# Shaping a nanobody against a bacterial acetyltransferase

The target is a putative bacterial acetyltransferase of colanic acid biosynthesis, possibly just one domain of it. The site lies toward the C-terminal end of the chain, mostly on strands and loops.

Target sequence: MSSKACLGPRVNCYCIAPVVLGERVVVSQGVHLCTGSHNYNSITFSLYAKPITIESDAWICSEAFVGPGVSVGEGTVIGARAVVIRSQPRWMVCAGNPARPLKARIHPKAVDSHSGDTQI

Starting nanobody: QVQLVESGGGLVQAGGSLRLSCAASGSTSSIYARGWYRQAPGKQRDFLAVIFSDGRTSYADSVKGRFTISRDNAKNTAYLQMNSLKVEDTAVYYCAAQGIGDDYFSYWGQGTQVTVSS

Predicted complex (target, then binder):
Amino acid sequence: MSSKACLGPRVNCYCIAPVVLGERVVVSQGVHLCTGSHNYNSITFSLYAKPITIESDAWICSEAFVGPGVSVGEGTVIGARAVVIRSQPRWMVCAGNPARPLKARIHPKAVDSHSGDTQI
Amino acid sequence: QVQLVESGGGLVQAGGSLRLSCAASGSTSSIYARGWYRQAPGKQRDFLAVIFSDGRTSYADSVKGRFTISRDNAKNTAYLQMNSLKVEDTAVYYCAAQGIGDDYFSYWGQGTQVTVSS
């Protein structure tokens, strides 16, 4: 986990597999990071787990769900209350249930004199 | 106003390759991102790839490693190189463009059919 990730209050991590957060990742309040589920097609209802990776500069907005084995690409924004059950490409804005890429993220270039940074 | 025209679609056998082209005309200087989507009958339009004005690229997992987006700025043309094609890649392929200040991809081509036979 990067030293520069930021987690909001009440983030819930069911971490029976690794959860890896890149640098400058923001995980907003109420987000669920869930690495585990059950194989309901198994007579024993067996538990399985797959890691979650949230790459650098990604932002997971409030109350989103991120399921087992999901990778959220670098710089991608996951919209509030999105249900992310498949990996998402980098530098996109993704939302919905299930989450899908909706638009390219505008990534204003930081300039040395003054960055005109835009928060999504 | 921007107009987009796709070409390069057609019939190909599984395992084969195609290169799609998307020529842009009109007021192209404001385009921030060029992308490719596809839609199979009865399904939602799926994101495939995007190339940004700074050259960065992004791909859907389903095509990563098989498809490559590129561009030629002198020709105002974006390309999608599709390798190792599978029957499930059969769809209408659309190119799209998003300008600075647009909320979504605002410009779309008419689509080109790609059919992959076994």
């Amino acid at each position: 986990m990067s030293s520069k990730a930021c987690l909001g209050p009440r983030v819930n991590c069911y971490c029976i597999a690794p959860v890896v957060l890149g640098e400058r990742v923001v995980v907003s309040q109420g987000v669920h990071l869930c690495t585990g589920s059950h194989n309901y097609n198994s007579i024993t209802f067996s538990l399985y787990a797959k890691p979650i990776t949230i790459e650098s500069d990604a932002w997971i907005c409030s109350e989103a769900f991120v399921g087992p084995g999901v990778s959220v690409g670098e710089g991608t924004v996951i919209g509030a209350r999105a249900v992310v059950i498949r990996s998402q490409p980098r530098w996109m804005v993704c939302a919905g249930n299930p989450a899908r890429p909706l638009k390219a993220r505008i990534h204003p270039k930081a300039v040395d004199s003054h960055s005109g940074d835009t928060q999504i | 106003q921007v107009q987009l025209v796709e070409s390069g679609g057609g019939l190909v056998q599984a395992g084969g390759s195609l290169r799609l082209s998307c020529a842009a005309s009109g007021s192209t200087s404001s385009i921030y991102a060029r992308g490719w989507y596809r839609q199979a009958p009865g399904k939602q339009r799926d994101f495939l790839a995007v190339i940004f004005s700074d050259g960065r690229t992004s791909y859907a997992d389903s095509v990563k490693g098989r498809f490559t987006i590129s561009r030629d700025n002198a020709k105002n043309t974006a390309y999608l190189q599709m390798n190792s094609l599978k029957v499930e890649d059969t769809a209408v392929y659309y190119c799209a463009a998003q300008g600075i200040g647009d909320d979504y991809f605002s410009y779309w081509g008419q689509g080109t059919q790609v059919t992959v036979s076994s």

Every structure and binding outcome here comes from computation, and none is measured. Numbering runs sequentially along each chain, without an antibody numbering scheme.

At the start, the binder's CDR2 lies against target R90 and W91, and its framework F47 rests on target P89, M92 and P101. CDR1 and CDR3 meet the target between L102 and H107. Each variant is built on the best design so far, the baseline, and compared with it.

## CDR2 and the edge of CDR3

Does changing R to H at position 56, T to E at 57 and S to F at 58 reduce predicted binding? Yes, sharply, and no reliable complex emerges. In the baseline, binder R56 lies against target W91, while the T57 backbone and S58 hydrogen-bond to target R90. Phenylalanine has no hydroxyl to offer, but the three replacements cannot be judged separately.

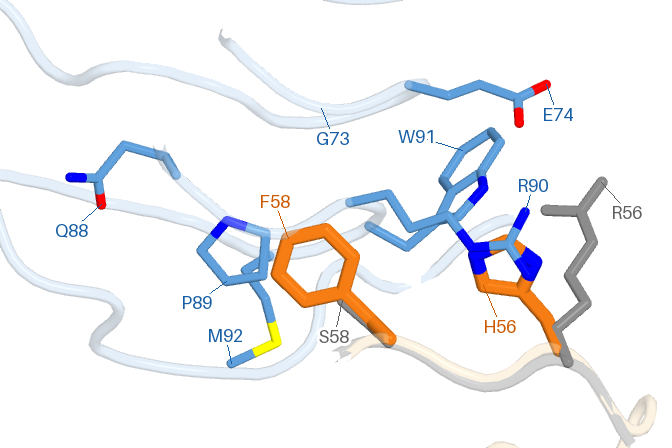
Binder S to F at 58 and R to H at 56, overlaid on the baseline pose near target R90 and W91, with old side chains gray, new ones orange and target residues blue. Here and below, any dashes link polar atoms that lie close in one sampled model; a bond that most other predictions lack is treated as absent in the text.

Consider T to R at position 57, Y to S at 104 and F to D at 105. Does this raise, lower or preserve predicted binding? It lowers it greatly, leaving the placement uncertain. Binder Y104 rests on target L102 in the baseline, and F105 grazes target A104. Losing both rings could matter, as could bringing an arginine beside target R90.

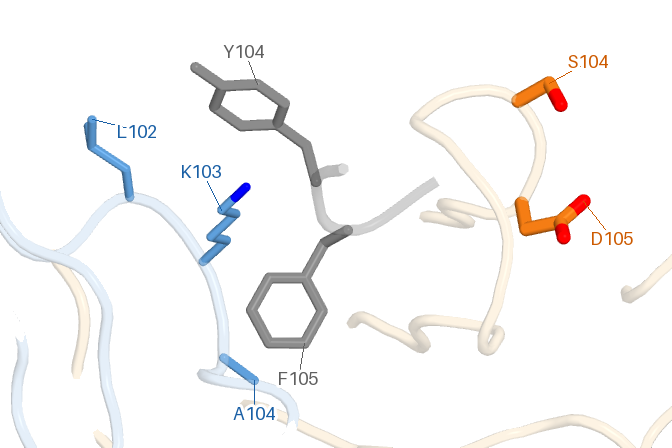
Binder F to D at 105 and Y to S at 104, overlaid on the baseline pose near target L102, K103 and A104.

Is S to Q at position 58, on its own, likely to gain or lose affinity? It is likely to lose a great deal, and the model finds no convincing pose. Binder S58 sits against target R90 and hydrogen-bonds to its backbone. Glutamine is also polar, but it may be too long to make that close bond.

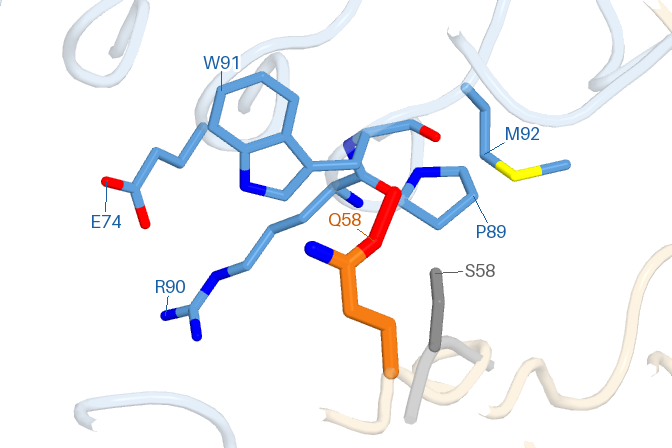
Binder S to Q at 58, beside target P89, R90 and W91.

## The flanking loops, CDR3 and CDR1

Does Y to I at position 104 reduce predicted binding? No, binding holds and the baseline stays. The binder's tyrosine leans on target L102, whereas isoleucine only brushes target K103. The contact with L102 therefore seems dispensable.

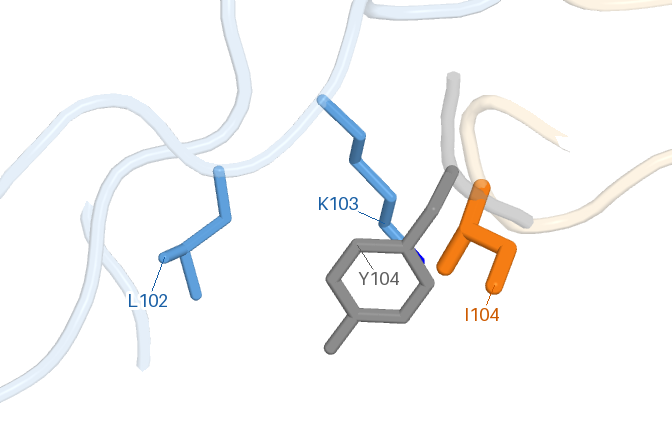
Binder Y to I at 104, beside target L102 and K103.

Consider S to G at position 30. Which way does predicted binding move? It stays about level, and the baseline keeps its serine. Neither residue makes lasting contact with the target from this CDR1 position, so there is probably little to gain or lose.

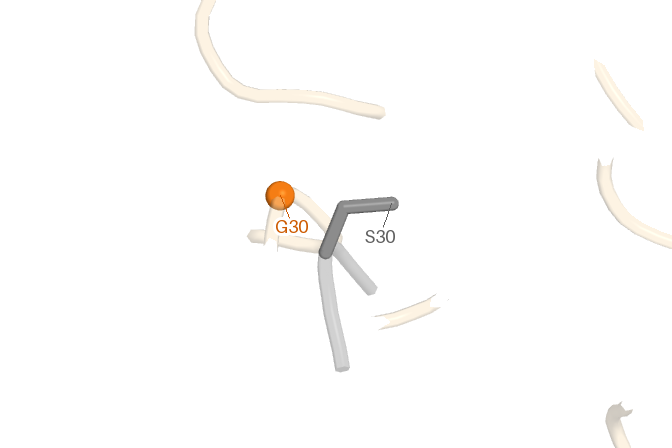
Binder S to G at 30, with no target residue near enough to draw.

Should we expect F to Y at position 105 to gain or lose affinity? We should expect a gain, and this variant becomes the baseline. The binder's phenylalanine grazes target A104, yet tyrosine has no persistent partner. Binder Y32 also loses its hydrogen bond to the target R105 backbone, and binder Y104 leaves target L102. These contacts do not explain the improvement.

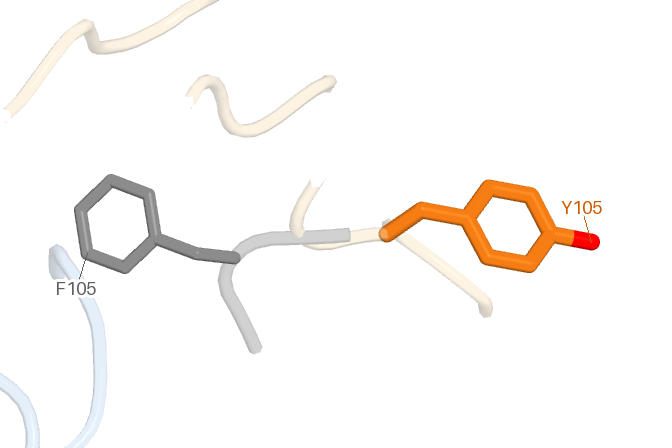
Binder F to Y at 105, with the earlier binder overlaid on the new pose and no target residue close enough to show.

## Around target I106, W91 and R90

Does changing Y to F at position 32, G to S at 99 and G to M at 101 reduce predicted binding? Yes, severely, with no dependable pose. Binder Y32 packs against target I106 and hydrogen-bonds to the H107 backbone, while both CDR3 glycines skim I106. This variant removes a hydroxyl and adds bulk to a flexible loop, and we cannot separate those effects.

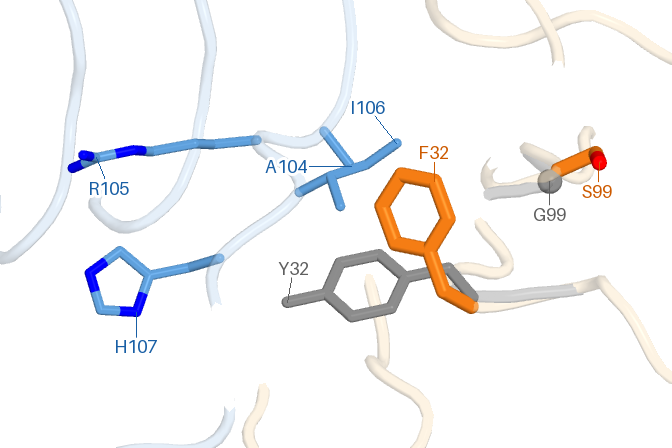
Binder Y to F at 32 and G to S at 99, overlaid on the baseline pose near target R105, I106 and H107.

Take Y to S at position 32, F to I at 52 and T to G at 57. Is predicted binding raised, lowered or preserved? It is lowered. Binder S32 still meets target I106 but lacks the bond to H107. Binder I52 keeps target W91 but gives up A104, which phenylalanine also reaches. G57 retains the bond to target R90, since that uses the binder's backbone. Smaller side chains may simply cover less of the site.

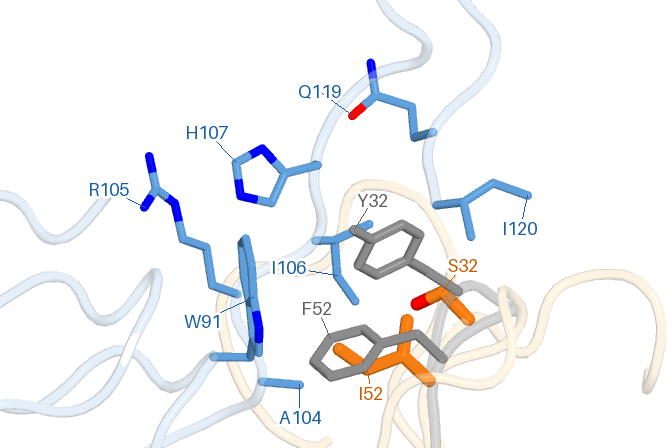
Binder F to I at 52 and Y to S at 32, near target W91, A104, I106 and H107.

Is S to A at position 58 likely to gain or lose affinity? A large loss is likely, and the binder has no well-defined placement. Alanine fits wherever serine does, so crowding is an unlikely cause. With the glutamine result, this suggests that the target R90 backbone needs a hydroxyl held at just this distance.

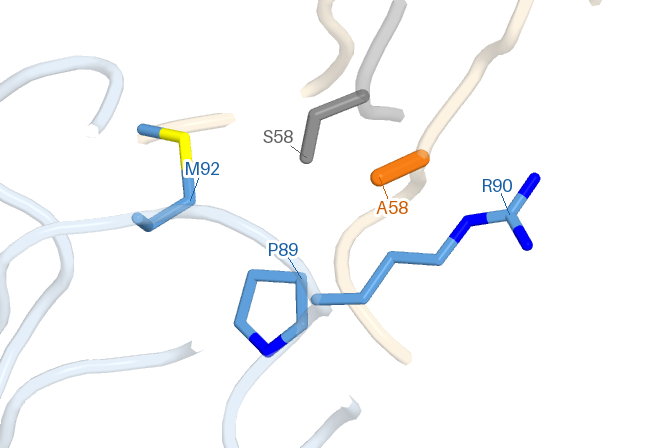
Binder S to A at 58, beside target P89, R90 and M92.

Does changing R to M at position 34, G to L at 99 and G to S at 101 reduce predicted binding? No, it holds, and the baseline is unchanged. Binder position 34 has no stable target contact either way. Positions 99 and 101 lose their light touch on target I106, while binder I100 now packs against target A110. Evidently neither glycine is essential.

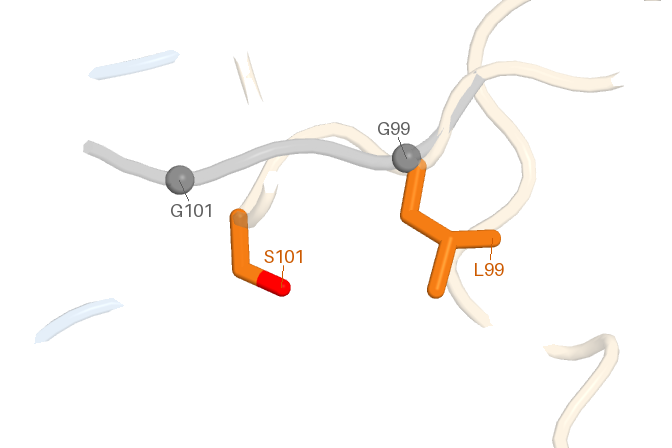
Binder G to L at 99 and G to S at 101, with the earlier binder overlaid on the new pose and no target residue within drawing range.

Consider Y to L at position 32, F to Y at 52 and Y to H at 59. What happens to predicted binding? It falls steeply, and no trustworthy complex forms. In the baseline, binder Y32 engages target I106 and H107, F52 spans target W91 and A104, and Y59 brushes target P89. An added hydroxyl might fit poorly at 52, but this variant cannot single out a cause.

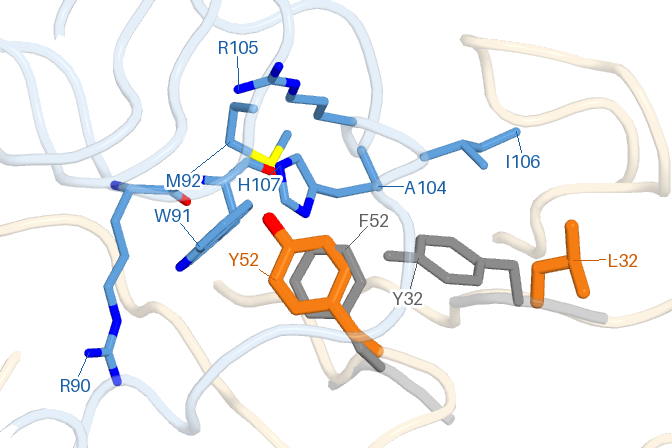
Binder F to Y at 52 and Y to L at 32, overlaid on the baseline pose near target W91, A104 and I106.

Would F to E at position 52 be expected to gain or lose affinity? It is expected to lose heavily, with the pose left unresolved. The binder's ring covers target W91 and A104, a largely nonpolar patch. Glutamate probably gives up that packing and places a charge where shedding water is costly.

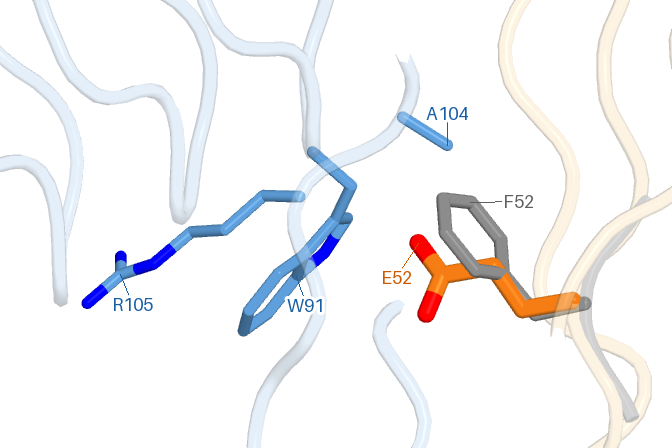
Binder F to E at 52, overlaid on the baseline pose near target W91 and A104.

Does Y to L at position 32, this time alone, reduce predicted binding? No, it increases it, and leucine joins the baseline. The pose shifts: binder L32 keeps target I106, loses the hydrogen bond to H107, and adds packing on V111 and H114. Nonpolar contact seems to repay the lost bond. The earlier drop with leucine therefore probably involves its companions at 52 and 59.

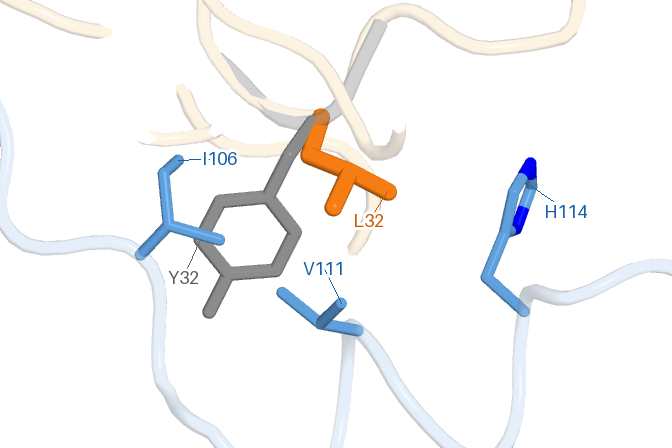
Binder Y to L at 32, with the earlier binder overlaid on the new pose, near target I106, V111 and H114.

## The backbone contacts and their neighbors

Now take S to F at position 58, Q to V at 98 and D to I at 103. Does predicted binding rise, fall or hold? It falls a long way, and the model cannot settle on a pose. Binder Q98 hydrogen-bonds to the target A104 backbone and packs on A104 and I106, while D103 grazes target K103. None of the new side chains can hydrogen-bond. Losing S58 could be enough, so the importance of Q98 remains open.

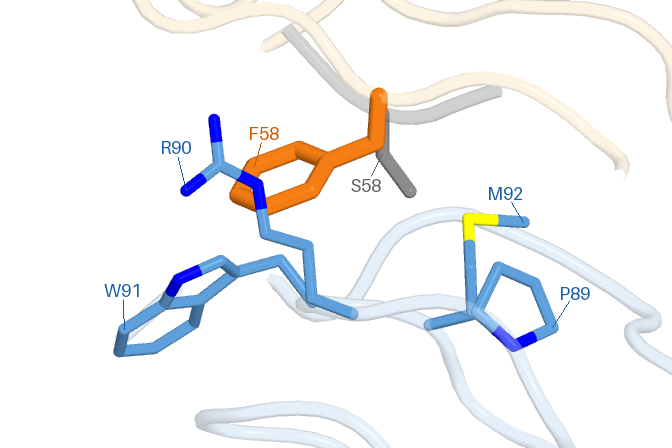
Binder S to F at 58, overlaid on the baseline pose near target P89, R90 and W91.

Is L to P at position 32 likely to gain or lose affinity? Probably neither, so leucine stays. Proline keeps the binder against target I106 and V111 and gives up H114. A compact nonpolar side chain appears sufficient here.

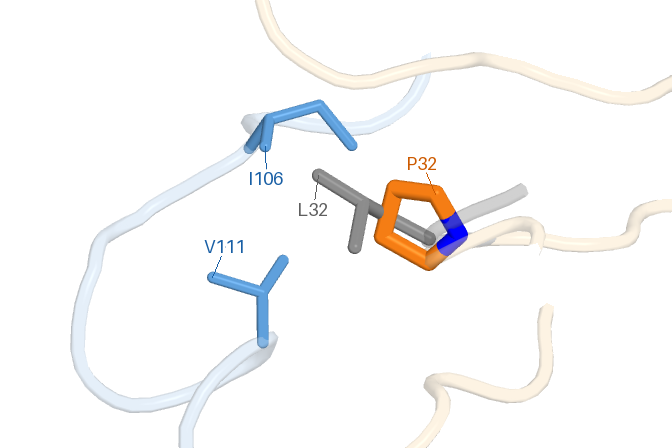
Binder L to P at 32, beside target I106 and V111.

Does changing T to I at position 57, I to N at 100 and G to S at 101 reduce predicted binding? No, it increases it, and all three are carried forward. Binder I57 keeps the backbone bond to target R90. Position 100 trades light contact with target V111 and S115 for a brush with I106, and position 101 stays clear of the target. Binder Q44 loses a hydrogen bond to target R100. The contacts do not account for the gain, and no single replacement can take the credit.

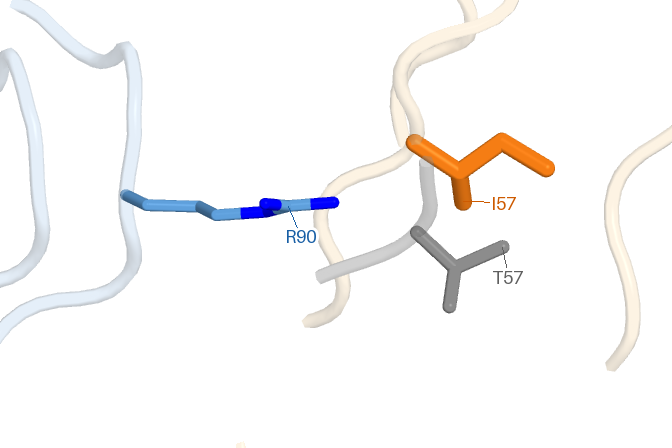
Binder T to I at 57, beside target R90.

## What the target wants

This last baseline is the best design overall, with a confidently modeled interface and predicted binding far better than the start. Its replacements are L32, I57, N100, S101 and Y105.

Final nanobody: QVQLVESGGGLVQAGGSLRLSCAASGSTSSILARGWYRQAPGKQRDFLAVIFSDGRISYADSVKGRFTISRDNAKNTAYLQMNSLKVEDTAVYYCAAQGNSDDYYSYWGQGTQVTVSS

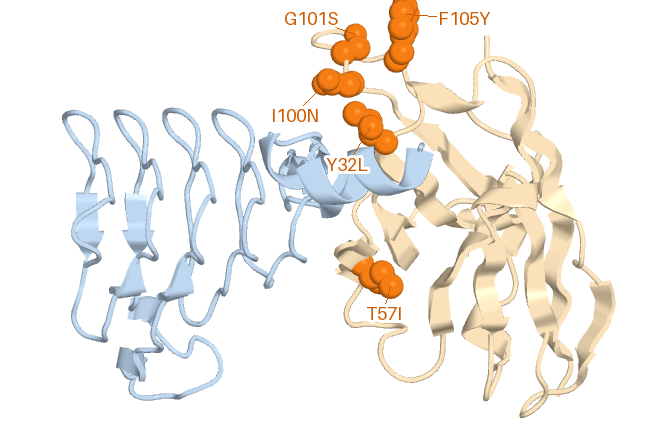
The final complex, with the target pale blue, the binder pale orange and the changed side chains as orange spheres.

The predictions favor serine at binder position 58, bonded to the target R90 backbone, and phenylalanine at 52, over target W91 and A104. At 32 they favor a compact nonpolar side chain against target I106. Position 57 bonds through its backbone and accommodates isoleucine, while tyrosine is preferred at 105 for reasons the contacts leave unclear.

Other contacts in the final model are never tested by a single replacement. Binder R56 lies on target W91, Q98 bonds to the target A104 backbone, and F47 covers target P89, M92 and P101. Framework Q44, R45 and D46 meet target R100 through packing, a backbone hydrogen bond and a salt bridge, respectively.

Binder positions 30, 34, 99, 101 and 104 appear to allow some change. Above all, the predictions favor keeping glutamate away from position 52 and avoiding anything that removes or displaces the hydroxyl at 58.